Mutations in a minibinder against a MerR family transcriptional regulator

The target was a MerR family transcriptional regulator, possibly a single domain of the full protein. The site was mostly helical, with a short loop near one end and a run of hydrophobic side chains bordered by charged and polar ones. All structures and binding effects described here were computed, and none was measured.

Target sequence: MIPDQNGPATPDGADKFDDEHYPAYTMGRAADMLGTTQGFLRSLDEAGLITPQRSAGGHRRYSRYQLRLAARARELVDQGTAVEAACRIVTLEDQLREAQRVNAELRADD

Starting minibinder, 72 residues: LLEIRQQYGKFKEKFLKLVKGGAKLSKMAIQILKDAAERLRKIKSESKDPAVRAQSQKNIDLIEEIVATAES

This is the structural model for those sequences.
Amino acid sequence: MIPDQNGPATPDGADKFDDEHYPAYTMGRAADMLGTTQGFLRSLDEAGLITPQRSAGGHRRYSRYQLRLAARARELVDQGTAVEAACRIVTLEDQLREAQRVNAELRADD
Amino acid sequence: LLEIRQQYGKFKEKFLKLVKGGAKLSKMAIQILKDAAERLRKIKSESKDPAVRAQSQKNIDLIEEIVATAES
């Protein structure tokens, strides 16, 4: 029996949900999950923070990782930081977190 | 290694210009920048690569200039 769902994307293939970079979420669903607007998500794309994957039909698909970055940027904007500055801060924060993780792993191998 | 170097020029020019041009930074944003400078100090202190150390210091200096501008 094949489910006959035509609604919004629903989870199937549970092993794909463990990959935070898998582009599982439509723009509408991403905006709903974050409590924000599709316009805000487009502004993050325009600022270069989030470049979503495209589905076969050309629609934006967001990963859980990208939603986490968007939520962080929204926090900064909500407290008064300009959108483009918020994007640069979130990018820096994420890159430094990864760089510090890699550096710690290299030193632990000693 | 190379990702910090690739981001240096774009980060420096655009971000500092935004803040000098009046872009607002919240108290949260300023604290994140201060924390970033501390993380860069740790990276610098733990690295033996002179290029990484020099690049980390340049990024620290830039972050501190941005914070000083935003707090002035």

In the starting model, the binder's first helix laid Phe11 against target Leu92 and Phe15 against target Ala85, Arg88 and Ile89. The following loop hydrogen-bonded to target Thr81 and Ala82. The second helix ran along the target from Glu75 to Arg107, and the third brought Ile63 to target Leu92. Each mutant was made from, and compared with, the best design at that point, called the parent.

After p.Lys24Asn, the binder was predicted to hold the target about as tightly as the parent did. This loop residue kept its backbone hydrogen bond with target Ala82, which requires no particular side chain. Asparagine added a hydrogen bond to the backbone of target Gly80 without evident benefit, and the mutation was not kept.

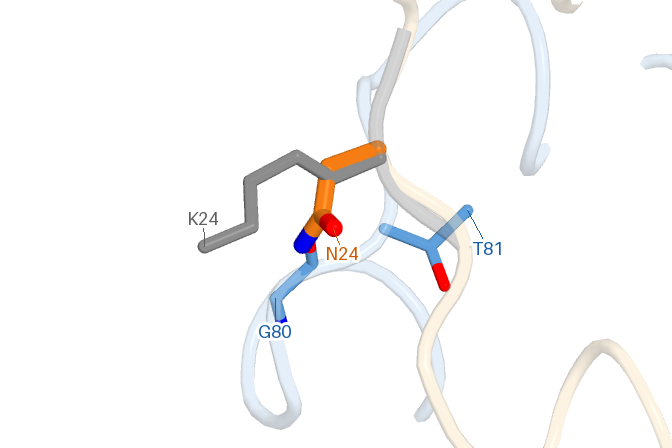
Binder p.Lys24Asn is shown with the old side chain in gray, the new one in orange, and target Gly80 and Thr81 in blue. Throughout, dashed lines are the polar contacts of just the one model drawn; the text follows the consensus of the predictions, so the two can differ.

For the mutant combining p.Phe15Lys and p.Lys24Leu, predicted engagement with the target faded sharply. The binder could no longer be placed reliably, so there were no new contacts to interpret. Burying a charge where Phe15 had met target Ala85, Ile89 and the positively charged Arg88 was a plausible cause, although the loop mutation could have contributed. Both were dropped.

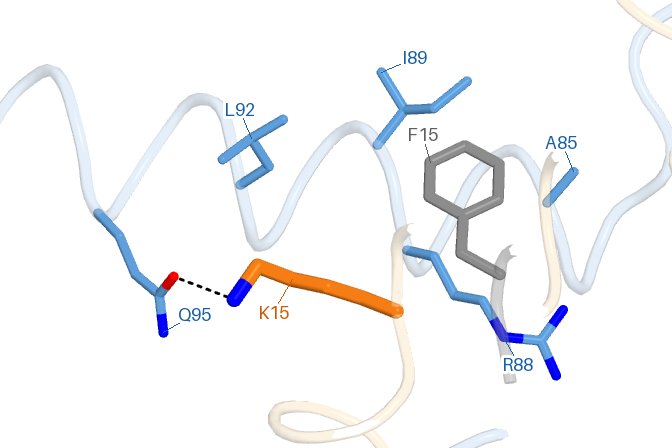
Binder p.Phe15Lys is shown with target Ala85, Arg88, Ile89, Leu92 and Gln95.

With p.Ile63Val, the modelled association seemed to hold. Isoleucine in the third helix had rested against target Leu92, whereas valine, one carbon smaller, only grazed it. A smaller branched hydrophobic residue apparently sufficed, but the parent stayed as it was.

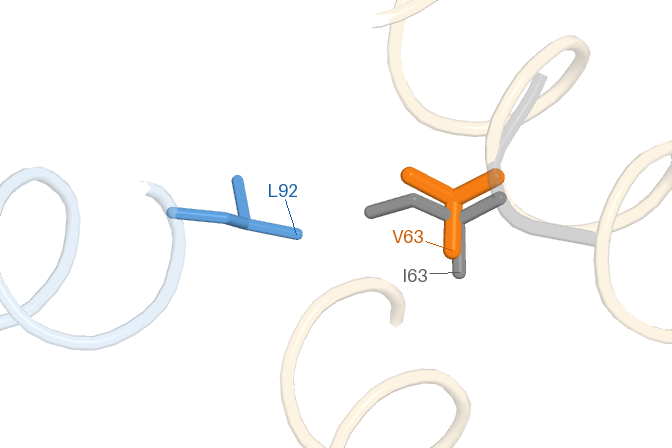
Binder p.Ile63Val is shown beside target Leu92.

Carrying p.Ile63Gly, the binder was severely impaired in predicted binding relative to the parent. No dependable bound arrangement emerged. Since valine had been tolerated with little target contact, the likelier explanation was that removing the whole side chain left a cavity or destabilized the third helix. Ile63 was retained.

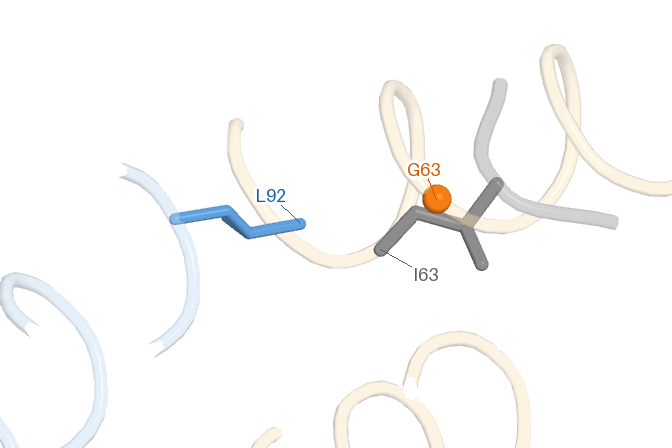
Binder p.Ile63Gly is shown beside target Leu92.

When p.Phe15Leu and p.Arg39Ala were introduced together, the computed verdict for binding was improvement. Leu15 in the first helix met the same target residues as phenylalanine had: Ala85, Arg88 and Ile89. In the second helix, Arg39 had only brushed target Gln100, while alanine settled against target Leu96. Leucine may have fitted its patch better, or alanine may have allowed a closer approach, but neither mutation was tested alone. This mutant became the parent.

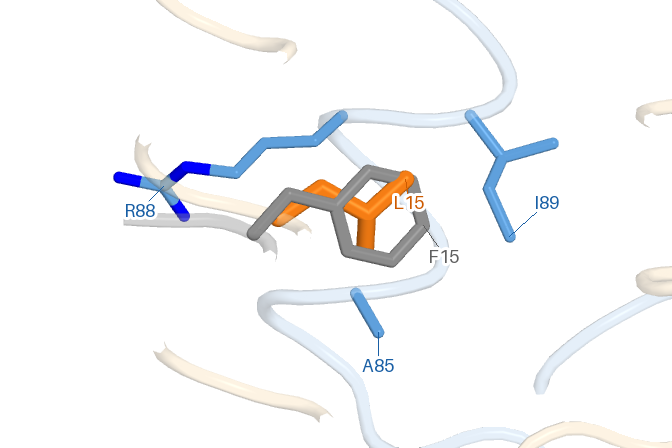
Binder p.Phe15Leu is shown with target Ala85, Arg88 and Ile89.

Binding was evaluated for p.Phe11Glu, which was predicted to help. In the parent, this first-helix phenylalanine lay against target Thr91. Glutamate kept that contact, also reached target Leu92, and formed a salt bridge with target Arg88. The close approach of like charges between binder Lys14 and that arginine disappeared as well, suggesting that better charge pairing drove the gain. The mutation was carried forward.

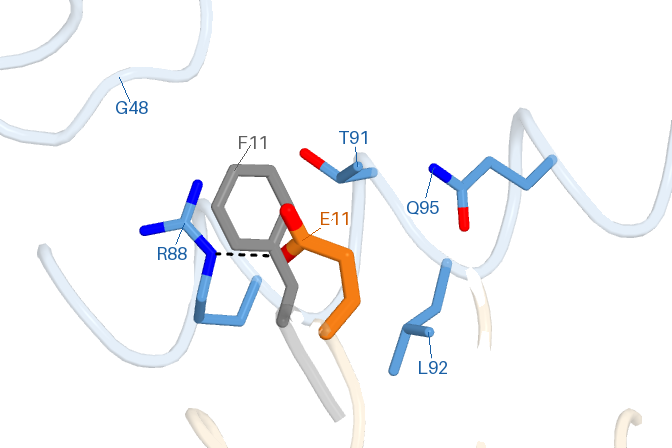
Binder p.Phe11Glu is shown with target residues including Arg88, Thr91 and Leu92.

After p.Ala23Leu, the binder was expected to grip the target far more loosely than the parent did. The loop alanine had lightly touched target Ala82 and Ala85. Leucine made fuller contact with target Ala82, but binder Leu18 lost its packing against target Ala85. The extra bulk may have propped the end of the first helix away from the surface, and alanine stayed.

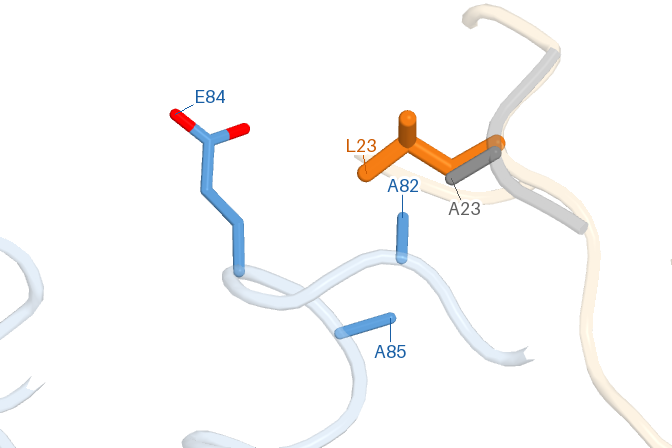
Binder p.Ala23Leu is shown with target Ala82, Glu84 and Ala85.

The p.Leu25Val mutant's engagement with the target was predicted to remain steady. Leucine in the loop had skimmed target Thr81, Ala85 and Ile89, and valine kept faint contact with all but Ala85. Shortening such a lightly engaged side chain seemed to cost little, and the parent was retained.

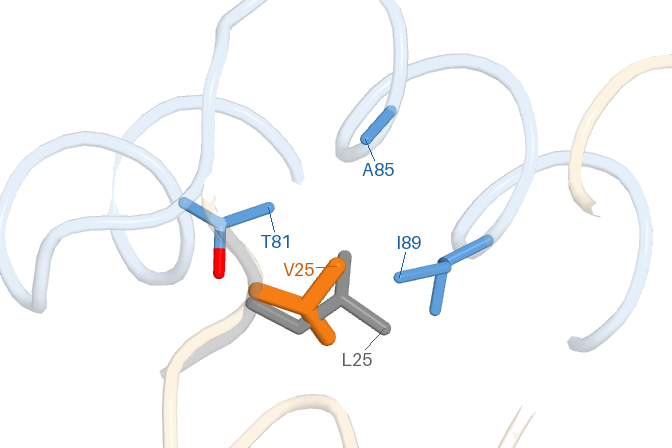
Binder p.Leu25Val is shown with target Thr81, Ala85 and Ile89.

With p.Ile32Asp, the modelled association seemed to deteriorate. Isoleucine in the second helix had covered target Leu76 and Ile89. Aspartate gave up that packing, formed a salt bridge with target Arg72, and sat near the negatively charged target Glu93. Lost hydrophobic contact and charge repulsion probably outweighed both the salt bridge and a new contact between binder Ser26 and target Gly80. The mutation was discarded.

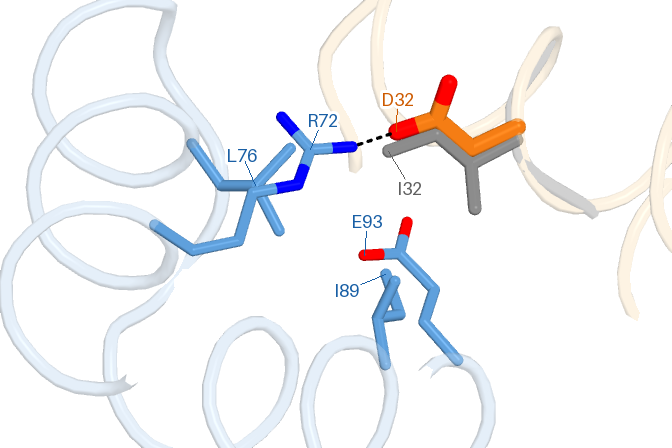
Binder p.Ile32Asp is shown with target Arg72, Leu76, Ile89 and Glu93.

Carrying p.Lys12Leu, the binder improved on the parent in predicted binding. Both side chains reached from the first helix to target Leu92, but leucine presumably offered it a better hydrophobic partner, with no charge to accommodate. Elsewhere, binder Ser26 gained contact with target Gly80 and binder Ile32 lost contact with target Leu76, so a small shift in seating may also have mattered. This mutant became the parent.

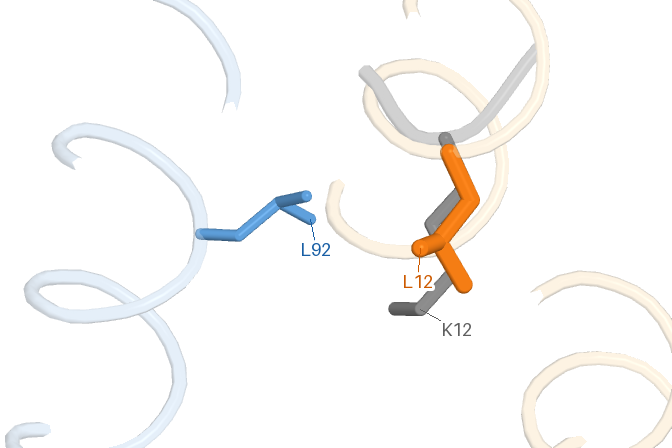
Binder p.Lys12Leu is shown beside target Leu92.

When p.Leu1Thr and p.Lys14Asp were introduced, the computed verdict for binding was essentially no change. The binder's first residue lost its contact with target Val102. In the first helix, Lys14 had lain against target Arg88, which the shorter aspartate scarcely reached. With binder Glu11 already paired to that arginine, another acid may have had little to add. Neither mutation was kept.

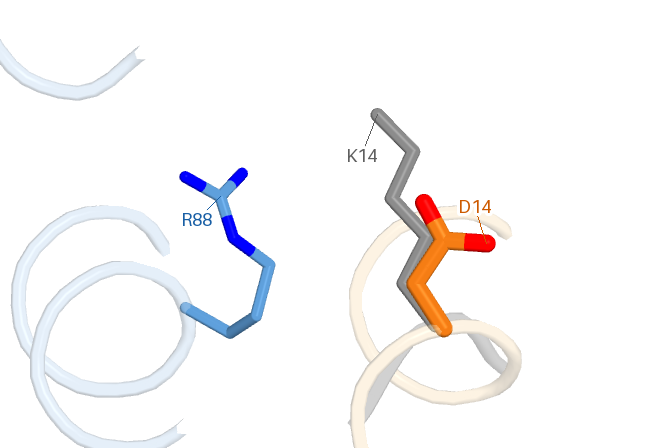
Binder p.Lys14Asp is shown beside target Arg88.

Binding was evaluated for p.Gln7Ser with p.Ile43Ser, a pair predicted neither to help nor to hurt. Position 7 in the first helix stayed in marginal contact with target Gln95, while position 43 in the second lost its light touch on target Leu96 and Gln100. Both appeared peripheral, and the parent stood.

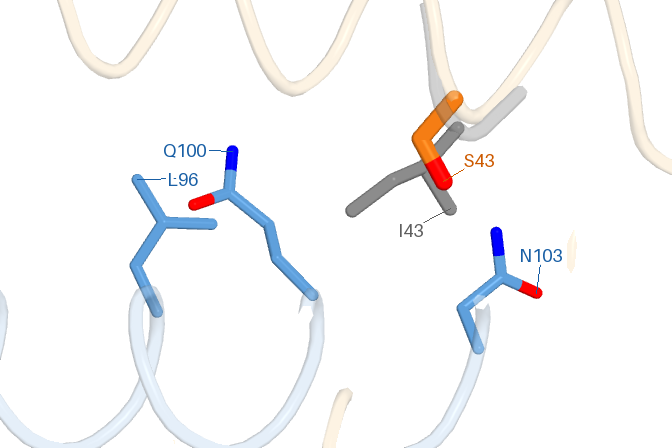
Binder p.Ile43Ser is shown with target Leu96, Gln100 and Asn103.

After p.Ala29Gly and p.Ala39Lys, both in the second helix, the binder was predicted to hold on about as tightly as the parent did. Ala29 had sat against target Thr81, whereas glycine only grazed target Leu76, Thr81 and Ile89. Lys39 kept the contact with target Leu96 and added target Gln100, so a long side chain could fit there. A small loss and a small gain may have cancelled, or both mutations may have been neutral. Neither was adopted.

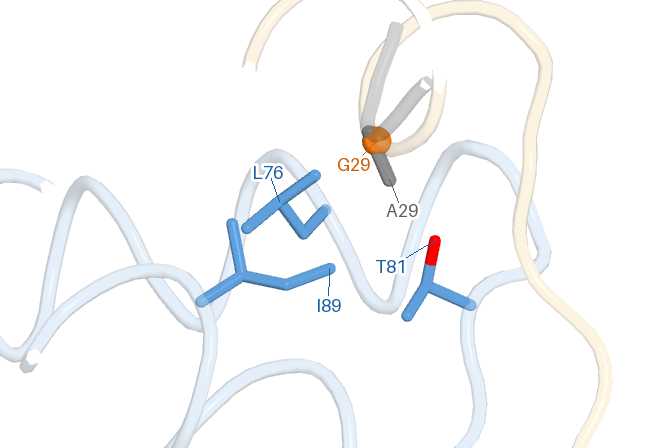
Binder p.Ala29Gly is shown with target Leu76, Thr81 and Ile89.

The p.Ile43Thr mutant's modelled engagement remained steady. Like serine, threonine gave up the faint contacts with target Leu96 and Gln100, supporting the view that this second-helix position contributed little. The parent was unchanged.

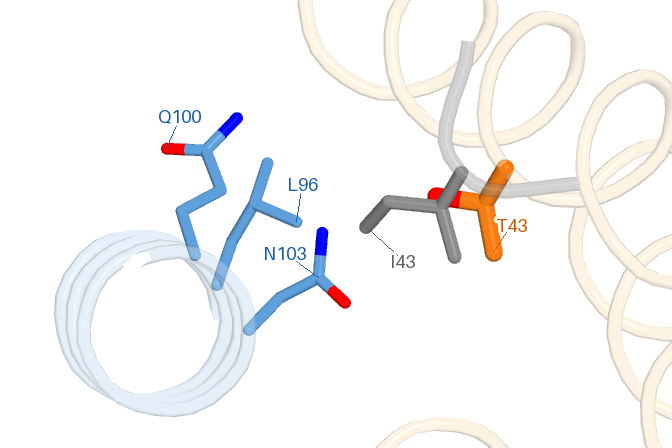
Binder p.Ile43Thr is shown with target Leu96, Gln100 and Asn103.

With p.Leu25Met and p.Ile43Ser, the predicted association seemed to hold. Methionine exchanged the loop leucine's glancing contacts for firmer packing against target Ile89, while Ser43 again had no consistent partner on the target. The closer packing brought no net advantage, and the pair was set aside.

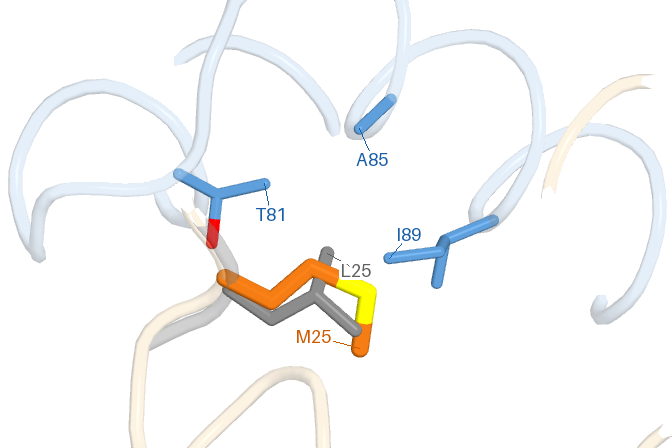
Binder p.Leu25Met is shown with target Thr81, Ala85 and Ile89.

Carrying p.Arg5Ser, the binder was about level with the parent in computed binding. Arginine in the first helix had just reached target Asn103, and serine made no lasting contact. Binder Leu1 gained contacts with target Ala99 and Asn103, as did binder Ile4 with target Glu98. The contacts did not explain why no benefit followed, and the mutation was not kept.

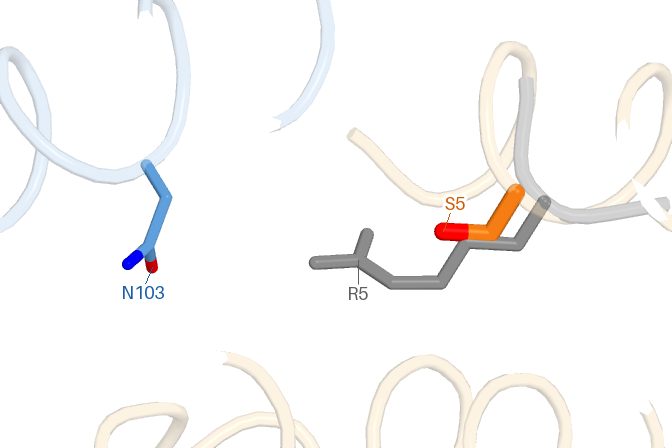
Binder p.Arg5Ser is shown beside target Asn103.

When p.Glu46Ser was introduced, the predicted verdict for binding was no appreciable change. This second-helix glutamate had hydrogen-bonded to target Asn103 and Arg107 in the starting design, but in the parent it only brushed Arg107. Serine did the same, so there was apparently little to lose. The parent was retained.

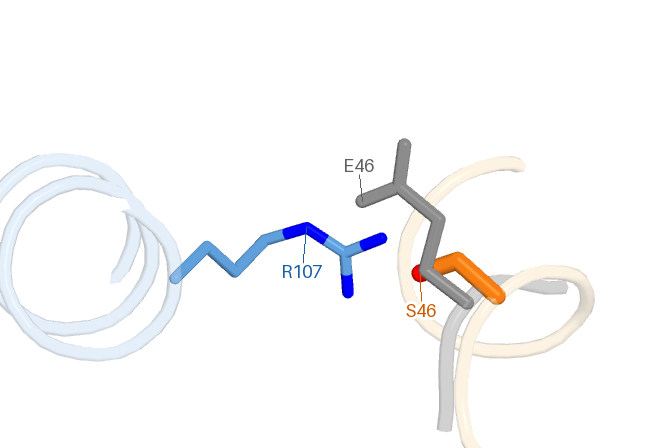
Binder p.Glu46Ser is shown beside target Arg107.

The best design overall carried p.Phe11Glu, p.Lys12Leu, p.Phe15Leu and p.Arg39Ala. It was predicted to bind far better than the starting design, and its interface was modelled with confidence.

Final sequence: LLEIRQQYGKELEKLLKLVKGGAKLSKMAIQILKDAAEALRKIKSESKDPAVRAQSQKNIDLIEEIVATAES

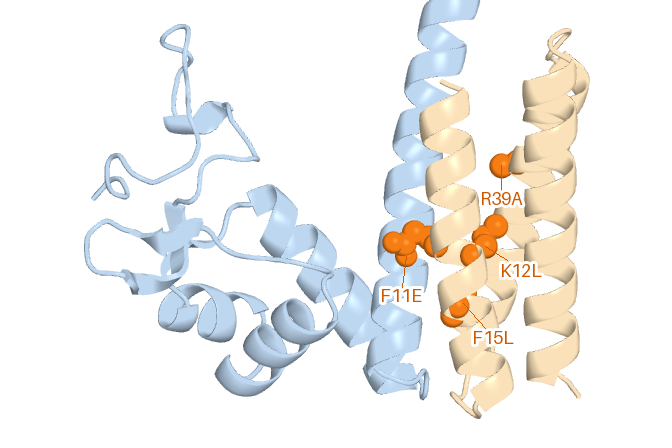
The whole final complex is shown with the target in pale blue, the binder in pale orange, and the side chains that differ from the start as orange spheres.

The predictions favored aliphatic side chains over the target's hydrophobic stretch: binder Leu12 on target Leu92, binder Leu15 on target Ala85 and Ile89, binder Leu18 on target Ala85, and binder Ile32 on target Ile89. Beside that stretch, they favored glutamate at binder position 11, paired with target Arg88. Binder Ala39 met target Leu96, although its contribution was never separated from that of Leu15. The final interface also included binder Tyr8 across target Leu92, Gln95 and Leu96, binder Met28 on target Glu75 and Leu76, and hydrogen bonds from binder Ser26 to target Thr81, but those positions were not varied. The backbone of binder Lys24 supplied a further hydrogen bond to target Ala82.

The predictions argued for keeping binder position 23 small and position 63 hydrophobic, with isoleucine or valine rather than glycine. They disfavored aspartate at position 32, even with a salt bridge available, and probably lysine at position 15, which was seen only in a double mutant. The substitutions tried at binder positions 1, 5, 7, 14, 25, 29, 43 and 46, several only in pairs, made little difference. Overall, the models favored covering the target's hydrophobic center with nonpolar side chains and placing a complementary charge at its edge.